A lysine on one of the target's helices is the landmark of this site: in the starting design, aromatic side chains lie against it and aspartates meet its charge. The target is a DUF3870 domain-containing protein from Bacillota, and the binder is a 94-residue minibinder. All structures and binding effects described here are computed, and none has been measured.

Target sequence: MTQAPQSSKLGHRTATGVISVKYESAYFCGYAKLPSALPTTVTNSGLTLGLLLELETGTILDASVTLLSELAIKMVKSYVIGKNIVDDYESISQEVLYRHQGVAAKPIIKALTDIRRAYIEYMEKNSFFLRS

Starting design: GIEEEFEEKFEELLEILEEIKNSGNFEDNPPRYRELFFEYLFLYVDLWDEVEEKDEDDEDYEEKIEILEEMDDQLDYLWDEFRDLRYEYERENS

A model of the two together, with the target as the first chain:
């Protein structure tokens, strides 16, 4: 044993000695850094979108965004919470284009795209940990 | 190169908008237009990711920024034109 037993069990050691750990959700960040040449007046260093994702399904459980307005934050949460980062990407992006009238719309979509790609890559790299 | 790829996609999207205008059929967002619009949006995001990783001193940095600015304007145009055509159709057929 390379570590103390967890509560009522010693962990599930395999023949290789690797302890298997299963997580149900994870936090993924996407970032939109506005290039210096884009015409929008940027008063911040960029936009960060954070999503809490249910790992098995890709369901968006919660969201955060670095916008100054509490109303704008509430709106972004309403676009994404309950949706699927993979299957609903286009419908979320379309909703943002229709409903988020302002300079942050494309940055939100850019950050959302980063998260989608990161989630897909994460699931591909970690599929053997999640198969059992 | 990349300038030719996004220009070809933009021209294809403009052709579809013209077809919608001439046919007057806007009952649903045409699946072809939506698919191509998001393909164009993906090219824009890919270039944006690439520029985010570059040093401002890289040889092609300024060229890629100019392409991003053009695509940004073109995405706005494509979205606004489709929305305006759809609105006009709904007004005339309601």
């Amino acid at each position: 044993m390379t570590q103390a037993p967890q509560s009522s069990k010693l962990g599930h050691r395999t023949a290789t000695g690797v302890i298997s750990v299963k997580y149900e959700s994870a936090y993924f960040c996407g970032y939109a850094k506005l290039p210096s040449a884009l015409p929008t007046t940027v008063t911040n260093s960029g936009l960060t979108l954070g999503l809490l994702l249910e790992l098995e399904t890709g369901t968006i459980l919660d969201a955060s965004v670095t916008l100054l307005s509490e109303l704008a934050i509430k709106m972004v949460k309403s676009y994404v919470i309950g949706k699927n980062i993979v299957d609903d990407y286009e419908s979320i992006s379309q909703e943002v284009l229709y409903r988020h009238q302002g300079v942050a719309a494309k940055p939100i979509i850019k950050a959302l795209t980063d998260i989608r790609r990161a989630y897909i890559e994460y699931m591909e790299k970690n599929s053997f940990f999640l198969r059992s | 190169g990349i300038e030719e790829e996004f220009e070809e996609k933009f021209e294809e999207l403009l052709e579809i908008l013209e077809e919608i205008k001439n046919s007057g059929n806007f009952e649903d967002n045409p699946p072809r237009y939506r698919e191509l619009f998001f393909e164009y949006l993906f090219l824009y995001v890919d270039l944006w990711d690439e520029v985010e990783e570059k040093d401002e001193d890289d040889e092609d940095y300024e060229e890629k920024i100019e392409i991003l600015e053009e695509m940004d304007d073109q995405l706005d145009y494509l979205w606004d034109e489709f929305r305006d055509l759809r609105y006009e159709y709904e007004r005339e057929n309601s």

That lysine is the target's K106. Near it lie target K110 and R117, the strand and loop from Y31 to P35, and a helical face from Y89 to Y98. The binder covers these with its second and third helices. Each mutant is compared with the template, the best design so far, which is initially the starting design.

## D76M

D76M is predicted to impair binding. D76, on the binder's third helix, forms a salt bridge with target K106. Methionine still lies against the lysine but cannot pair with its charge, so packing seems a poor replacement.

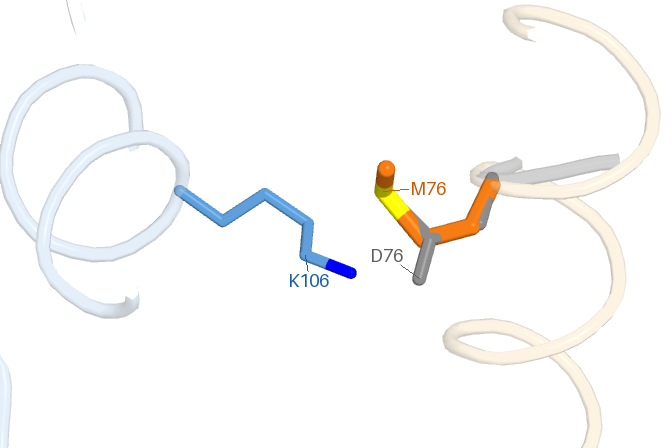
D76M beside target K106, with the old side chain gray, the new one orange and the target blue, as in all close-ups. Throughout, dashed lines are the polar contacts of just the one model drawn; some don't hold up in repeat predictions, and the text doesn't count them.

## E52I

The E52I mutant is expected to be a weaker binder. On the second helix, E52 hydrogen-bonds to the backbone of target K33 and pairs with target K110. Isoleucine can do neither, and the mutant cannot be placed reliably on the target.

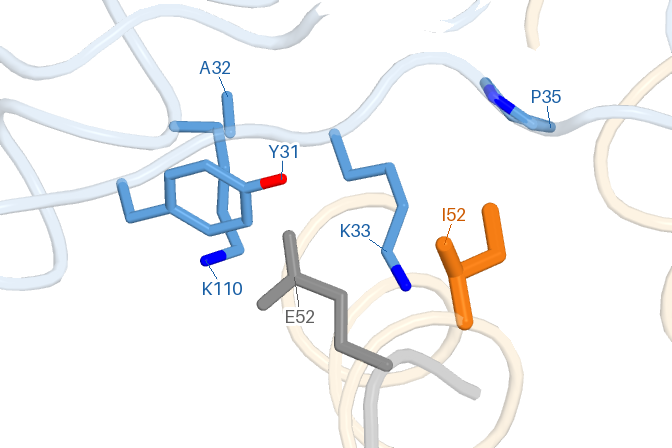
E52I with target Y31, A32, K33, P35 and K110.

## D46E

D46E leaves predicted binding about the same, and the template stays. The second-helix aspartate bridges to target R117, whereas the longer glutamate finds no lasting partner. Packing shifts elsewhere, with both gains and losses, so this bridge may be dispensable.

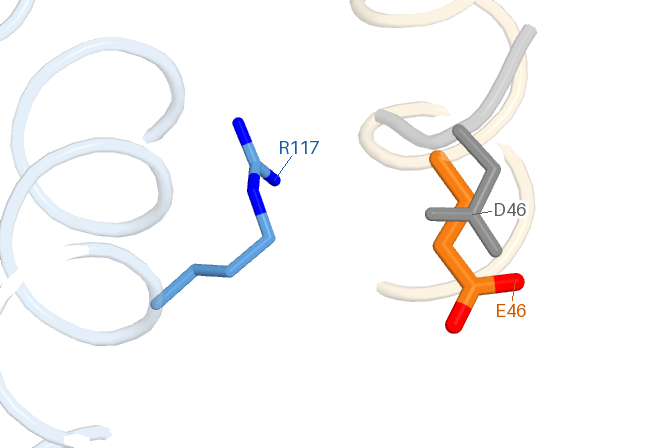
D46E beside target R117.

## D76L

With D76L, the binder is predicted to bind far more weakly. The bridge to target K106 is again removed, and this time the complex has no dependable arrangement. Both substitutions point to a need for the acid; branched leucine may also fit less easily than flexible methionine.

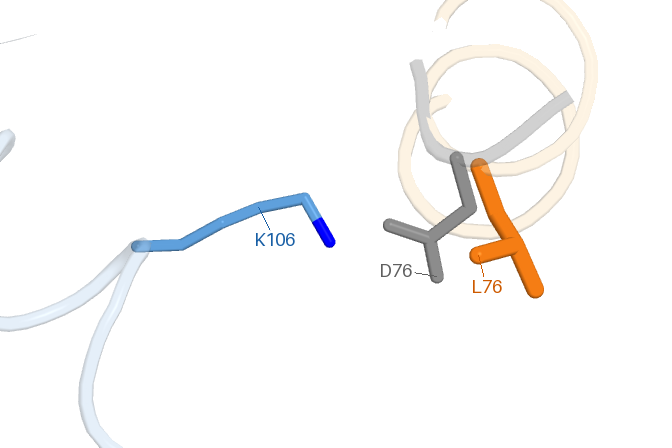
D76L laid onto the template's pose, beside target K106.

## R34Y and W48R

Together, R34Y and W48R are predicted to impair binding severely. Both lie on the second helix. R34 only grazes target E90 and Q94, but W48 nestles among target A32 to P35, K106, P107 and K110, and hydrogen-bonds to the K33 backbone. The mutant's placement is uncertain. Swapping that ring for a positive charge among lysines is the likelier cause, though neither substitution is tested alone.

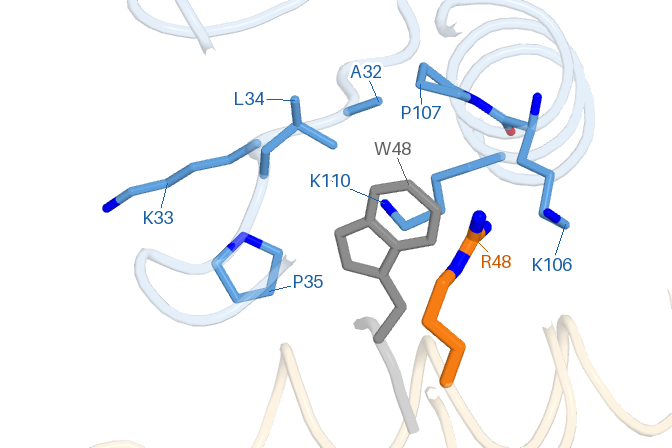
W48R laid onto the template's pose, with target A32 to P35, K106, P107 and K110.

## D49K and E52Q

Combining D49K with E52Q is expected to give a weaker binder. Binder D49 bridges to target K110 and R117, although it also sits near the like-charged target D114. With that charge reversed and E52 neutralized, no reliable pose emerges. Target K110 loses its acidic partners, a plausible cause that cannot be assigned to either substitution.

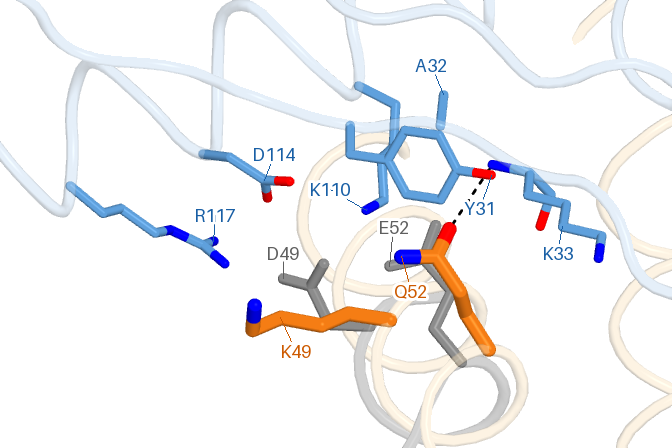
D49K and E52Q with target Y31, A32, K33, K110, D114 and R117.

## F37G

F37G is predicted to weaken binding. The ring of F37 rests on target L97, and glycine leaves nothing to make that hydrophobic contact. Glycine may also loosen the binder's second helix.

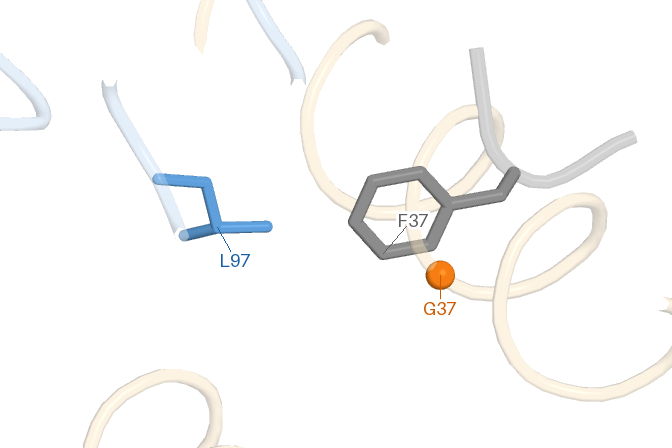
F37G beside target L97.

## Y44N

A much weaker binder is expected from Y44N. Y44, on the second helix, lies along target K106, and the mutant has no well-defined position on the target. Small, polar asparagine probably cannot replace the ring, whether against the lysine or within the binder's own fold.

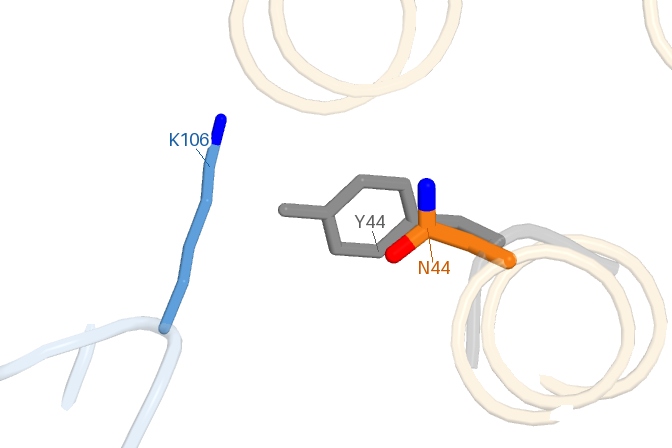
Y44N beside target K106.

## E69L and L75I

The pair E69L and L75I makes little difference to predicted binding and is not kept. On the third helix, E69 brushes target A37 and L38, and leucine just as lightly brushes target P35 and A37. Isoleucine at 75 packs against target K106, which leucine only skims, with no net benefit to the pair.

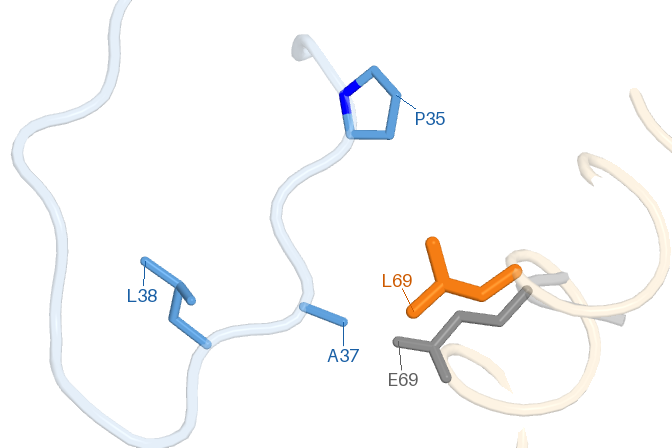
E69L with target P35, A37 and L38.

## E35K

Predicted binding is essentially unchanged by E35K, so the template stands. Neither side chain at this second-helix position holds a contact with the target, which probably explains why a charge reversal is tolerated. Binder F38 gains packing on target Q94, to no evident advantage.

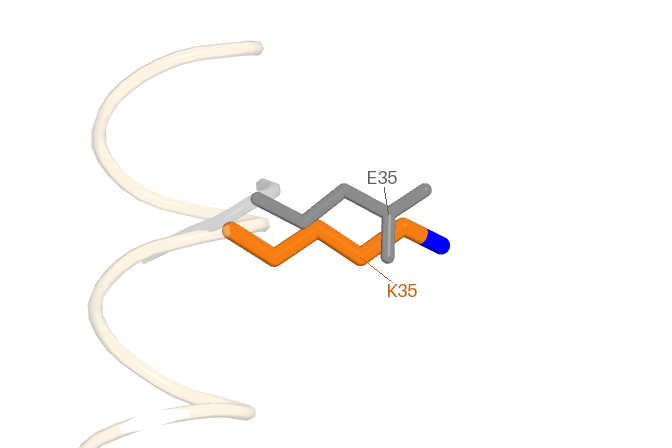
E35K, with no target residue close enough to draw.

## E52F

The E52F mutant is predicted to bind much more weakly. Like isoleucine, phenylalanine cannot reproduce the links to the target's K33 backbone and K110, and the pose is again unresolved. Its bulk may add crowding to the loss of polar contacts.

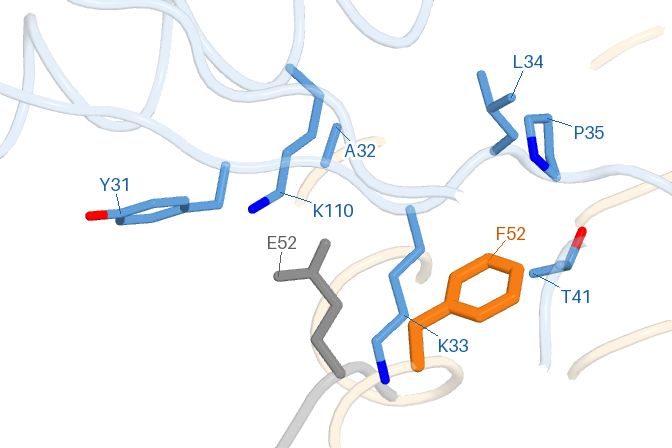
E52F with target Y31 to P35, T41 and K110.

## F38R and L41E

F38R with L41E is predicted to impair binding greatly. On the second helix, F38 packs against target E90 and S93, while L41 lightly touches target Y89 and I109. The mutant finds no convincing placement. Putting charges into this hydrophobic stretch is probably costly, though the share of each is unknown.

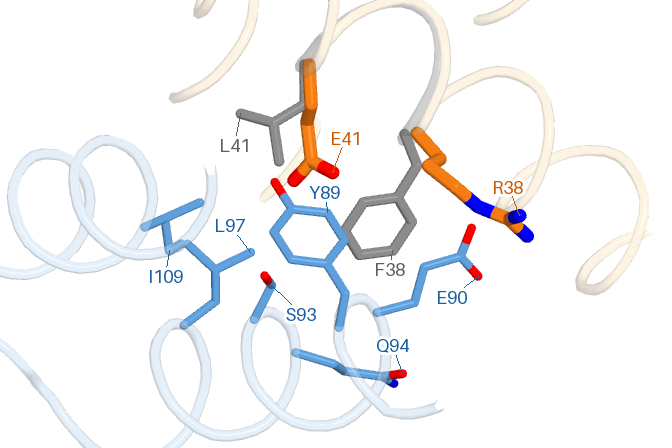
F38R and L41E laid onto the template's pose, with target Y89, E90, S93, Q94, L97 and I109.

## L41Y

L41Y is expected to make a weaker binder. Leucine only just reaches target Y89 and I109, yet a larger side chain yields an uncertain pose instead of closer packing. The space may not accommodate a ring with a polar hydroxyl.

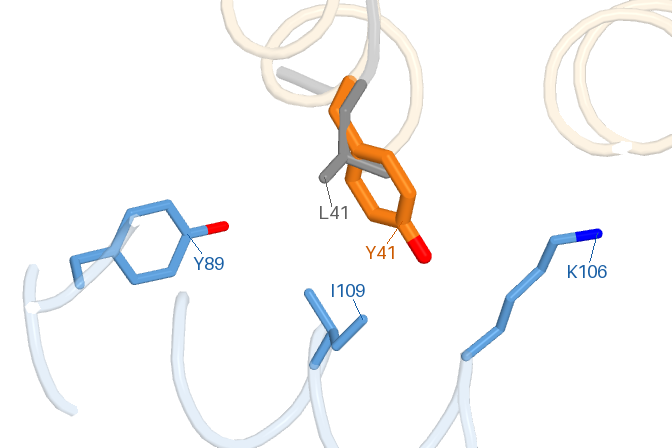
L41Y with target Y89, K106 and I109.

## D55Q

With D55Q, the binder is predicted to bind far more tightly, and this mutant becomes the template. Position 55 lies in a binder loop, and neither residue there contacts the target steadily. Elsewhere, binder N29 gains a hydrogen bond to target Q94, F38 packs on that same glutamine, and D72 gains a backbone hydrogen bond with target K106, while Y44 loses its packing on the lysine. Removing the loop charge may help the helices settle, but local contacts do not explain the gain.

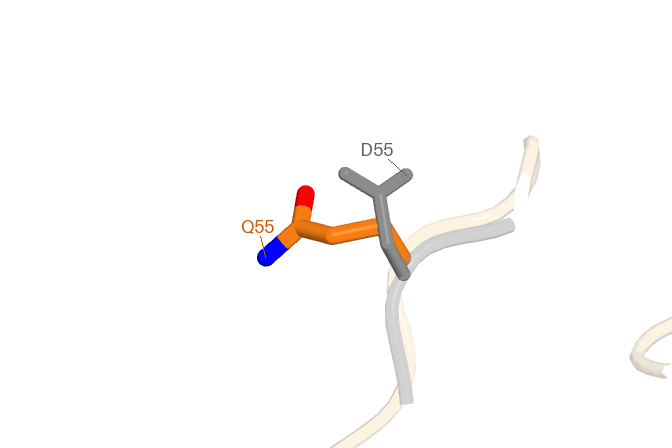
D55Q, with no target residue within drawing range.

## D72A

D72A is predicted to impair binding relative to the new template. D72, on the third helix, meets target K106 through a salt bridge, a backbone hydrogen bond and packing; alanine keeps only the packing. Binder Y44 returns to the lysine, but N29 releases target Q94 and E69 leaves target L38. As at position 76, the charge appears to matter.

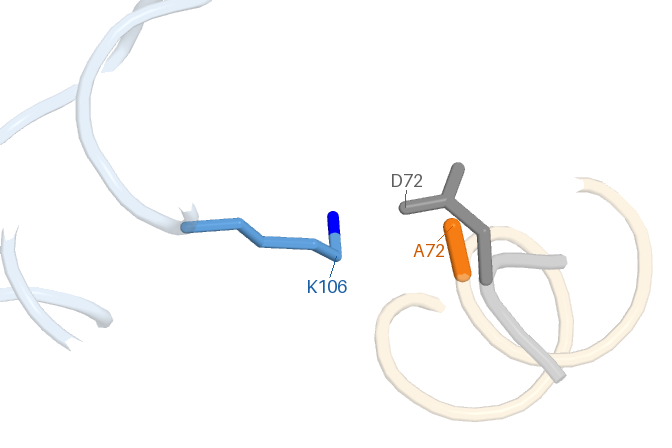
D72A beside target K106.

## F42D

The F42D mutant is expected to bind about as well as the template and is not adopted. The second-helix phenylalanine packs on target Y89 and T113. Aspartate instead makes a salt bridge and a backbone hydrogen bond with target R117, which binder V45 now also touches. The new contacts seem to offset the lost ones.

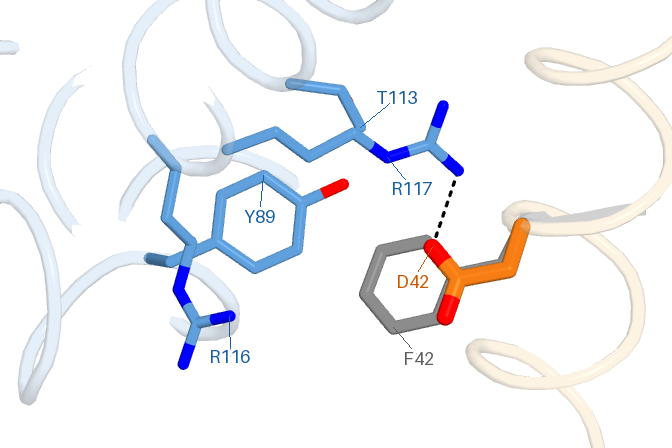
F42D with target Y89, T113, R116 and R117.

## F82M

Weaker binding is predicted for F82M. F82, on the third helix, only skims target Q94, and methionine makes no lasting contact. Binder Y44 and L75 gain packing on target K106, but N29, V51 and E69 lose contact with target Q94, P35 and L38, respectively. The ring may help position the helices.

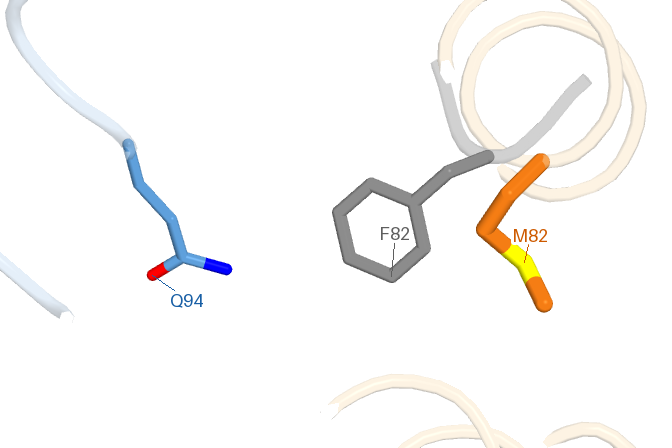
F82M beside target Q94.

## V45I

V45I has no appreciable effect on predicted binding, and valine stays. Both side chains pack from the second helix onto target K110 and T113. Binder Y44 regains target K106 as L41 loses target I109, suggesting that the extra carbon merely redistributes packing.

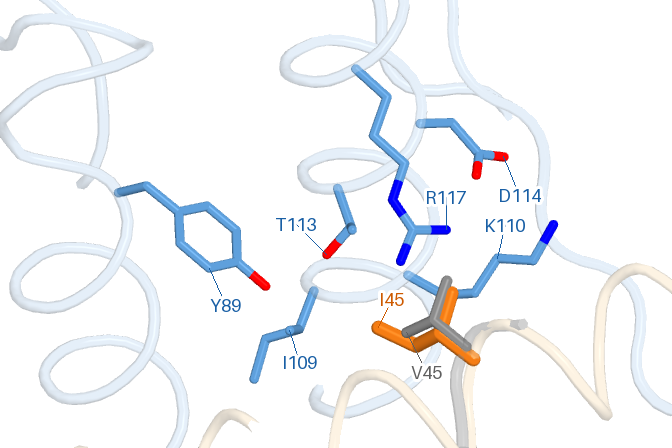
V45I with target Y89, I109, K110, T113, D114 and R117.

## L68F and E70Q

L68F plus E70Q is predicted to improve binding, and both enter the template. Neither third-helix position engages the target steadily, before or after. Better internal packing or reduced negative charge could contribute, but the contacts offer no explanation and neither substitution is isolated.

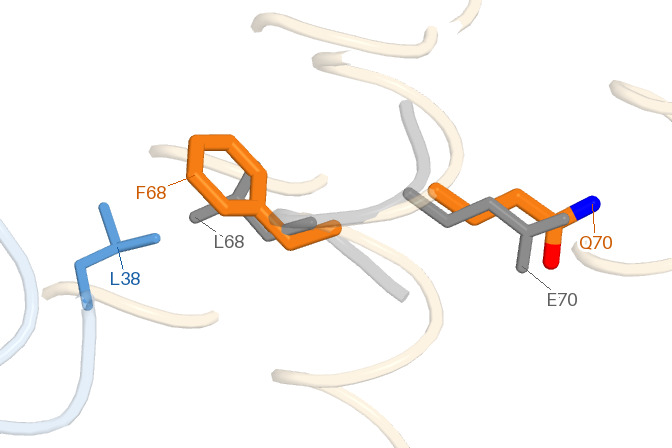
L68F and E70Q near target L38.

## The final design and what the target wants

The best design carries D55Q, L68F and E70Q. It is expected to be a far stronger binder than the starting design, and its interface is modelled with confidence.

Final design: GIEEEFEEKFEELLEILEEIKNSGNFEDNPPRYRELFFEYLFLYVDLWDEVEEKQEDDEDYEEKIEIFEQMDDQLDYLWDEFRDLRYEYERENS

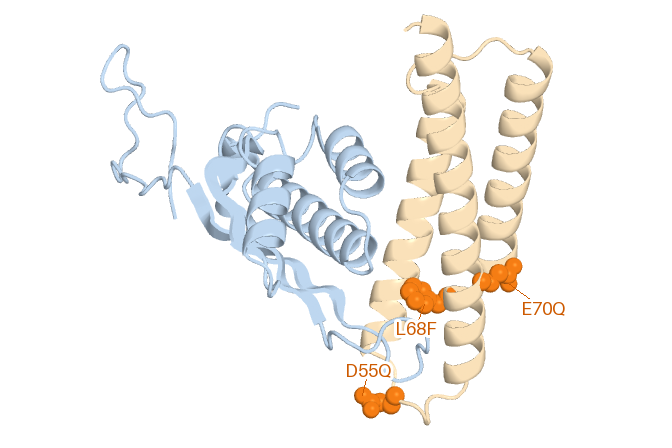
The final complex, with the target pale blue, the binder pale orange and the side chains that differ from the start as orange spheres.

The predictions favor acids facing the target's lysines: D72 and D76 for target K106, and E52 for target K110 and the K33 backbone. Binder D49 also pairs with K110, though it is never changed alone. Nonpolar replacements at 52, 72 and 76 are best avoided.

They also favor aromatic and aliphatic packing around those charges. Binder W48 sits between the target's A32 to L34 and its lysine-bearing helix, while F37, F38 and the untested W79 cover the target face from Y89 to Y98. Leucine suits binder position 41, and valine or isoleucine suits 45. Y44 and F82 are worth keeping despite their slight or shifting contacts. Designs that strip the ring from 37 or 44, enlarge 41, or bring charges into 48 or the 38 and 41 pair are predicted to bind more weakly.

Binder positions 35, 42 and 46 tolerate the substitutions tried. The predicted gains come from Q55 and the F68 and Q70 pair, none in steady contact with the target, so the predictions favor preserving the contact residues while varying the scaffold around them.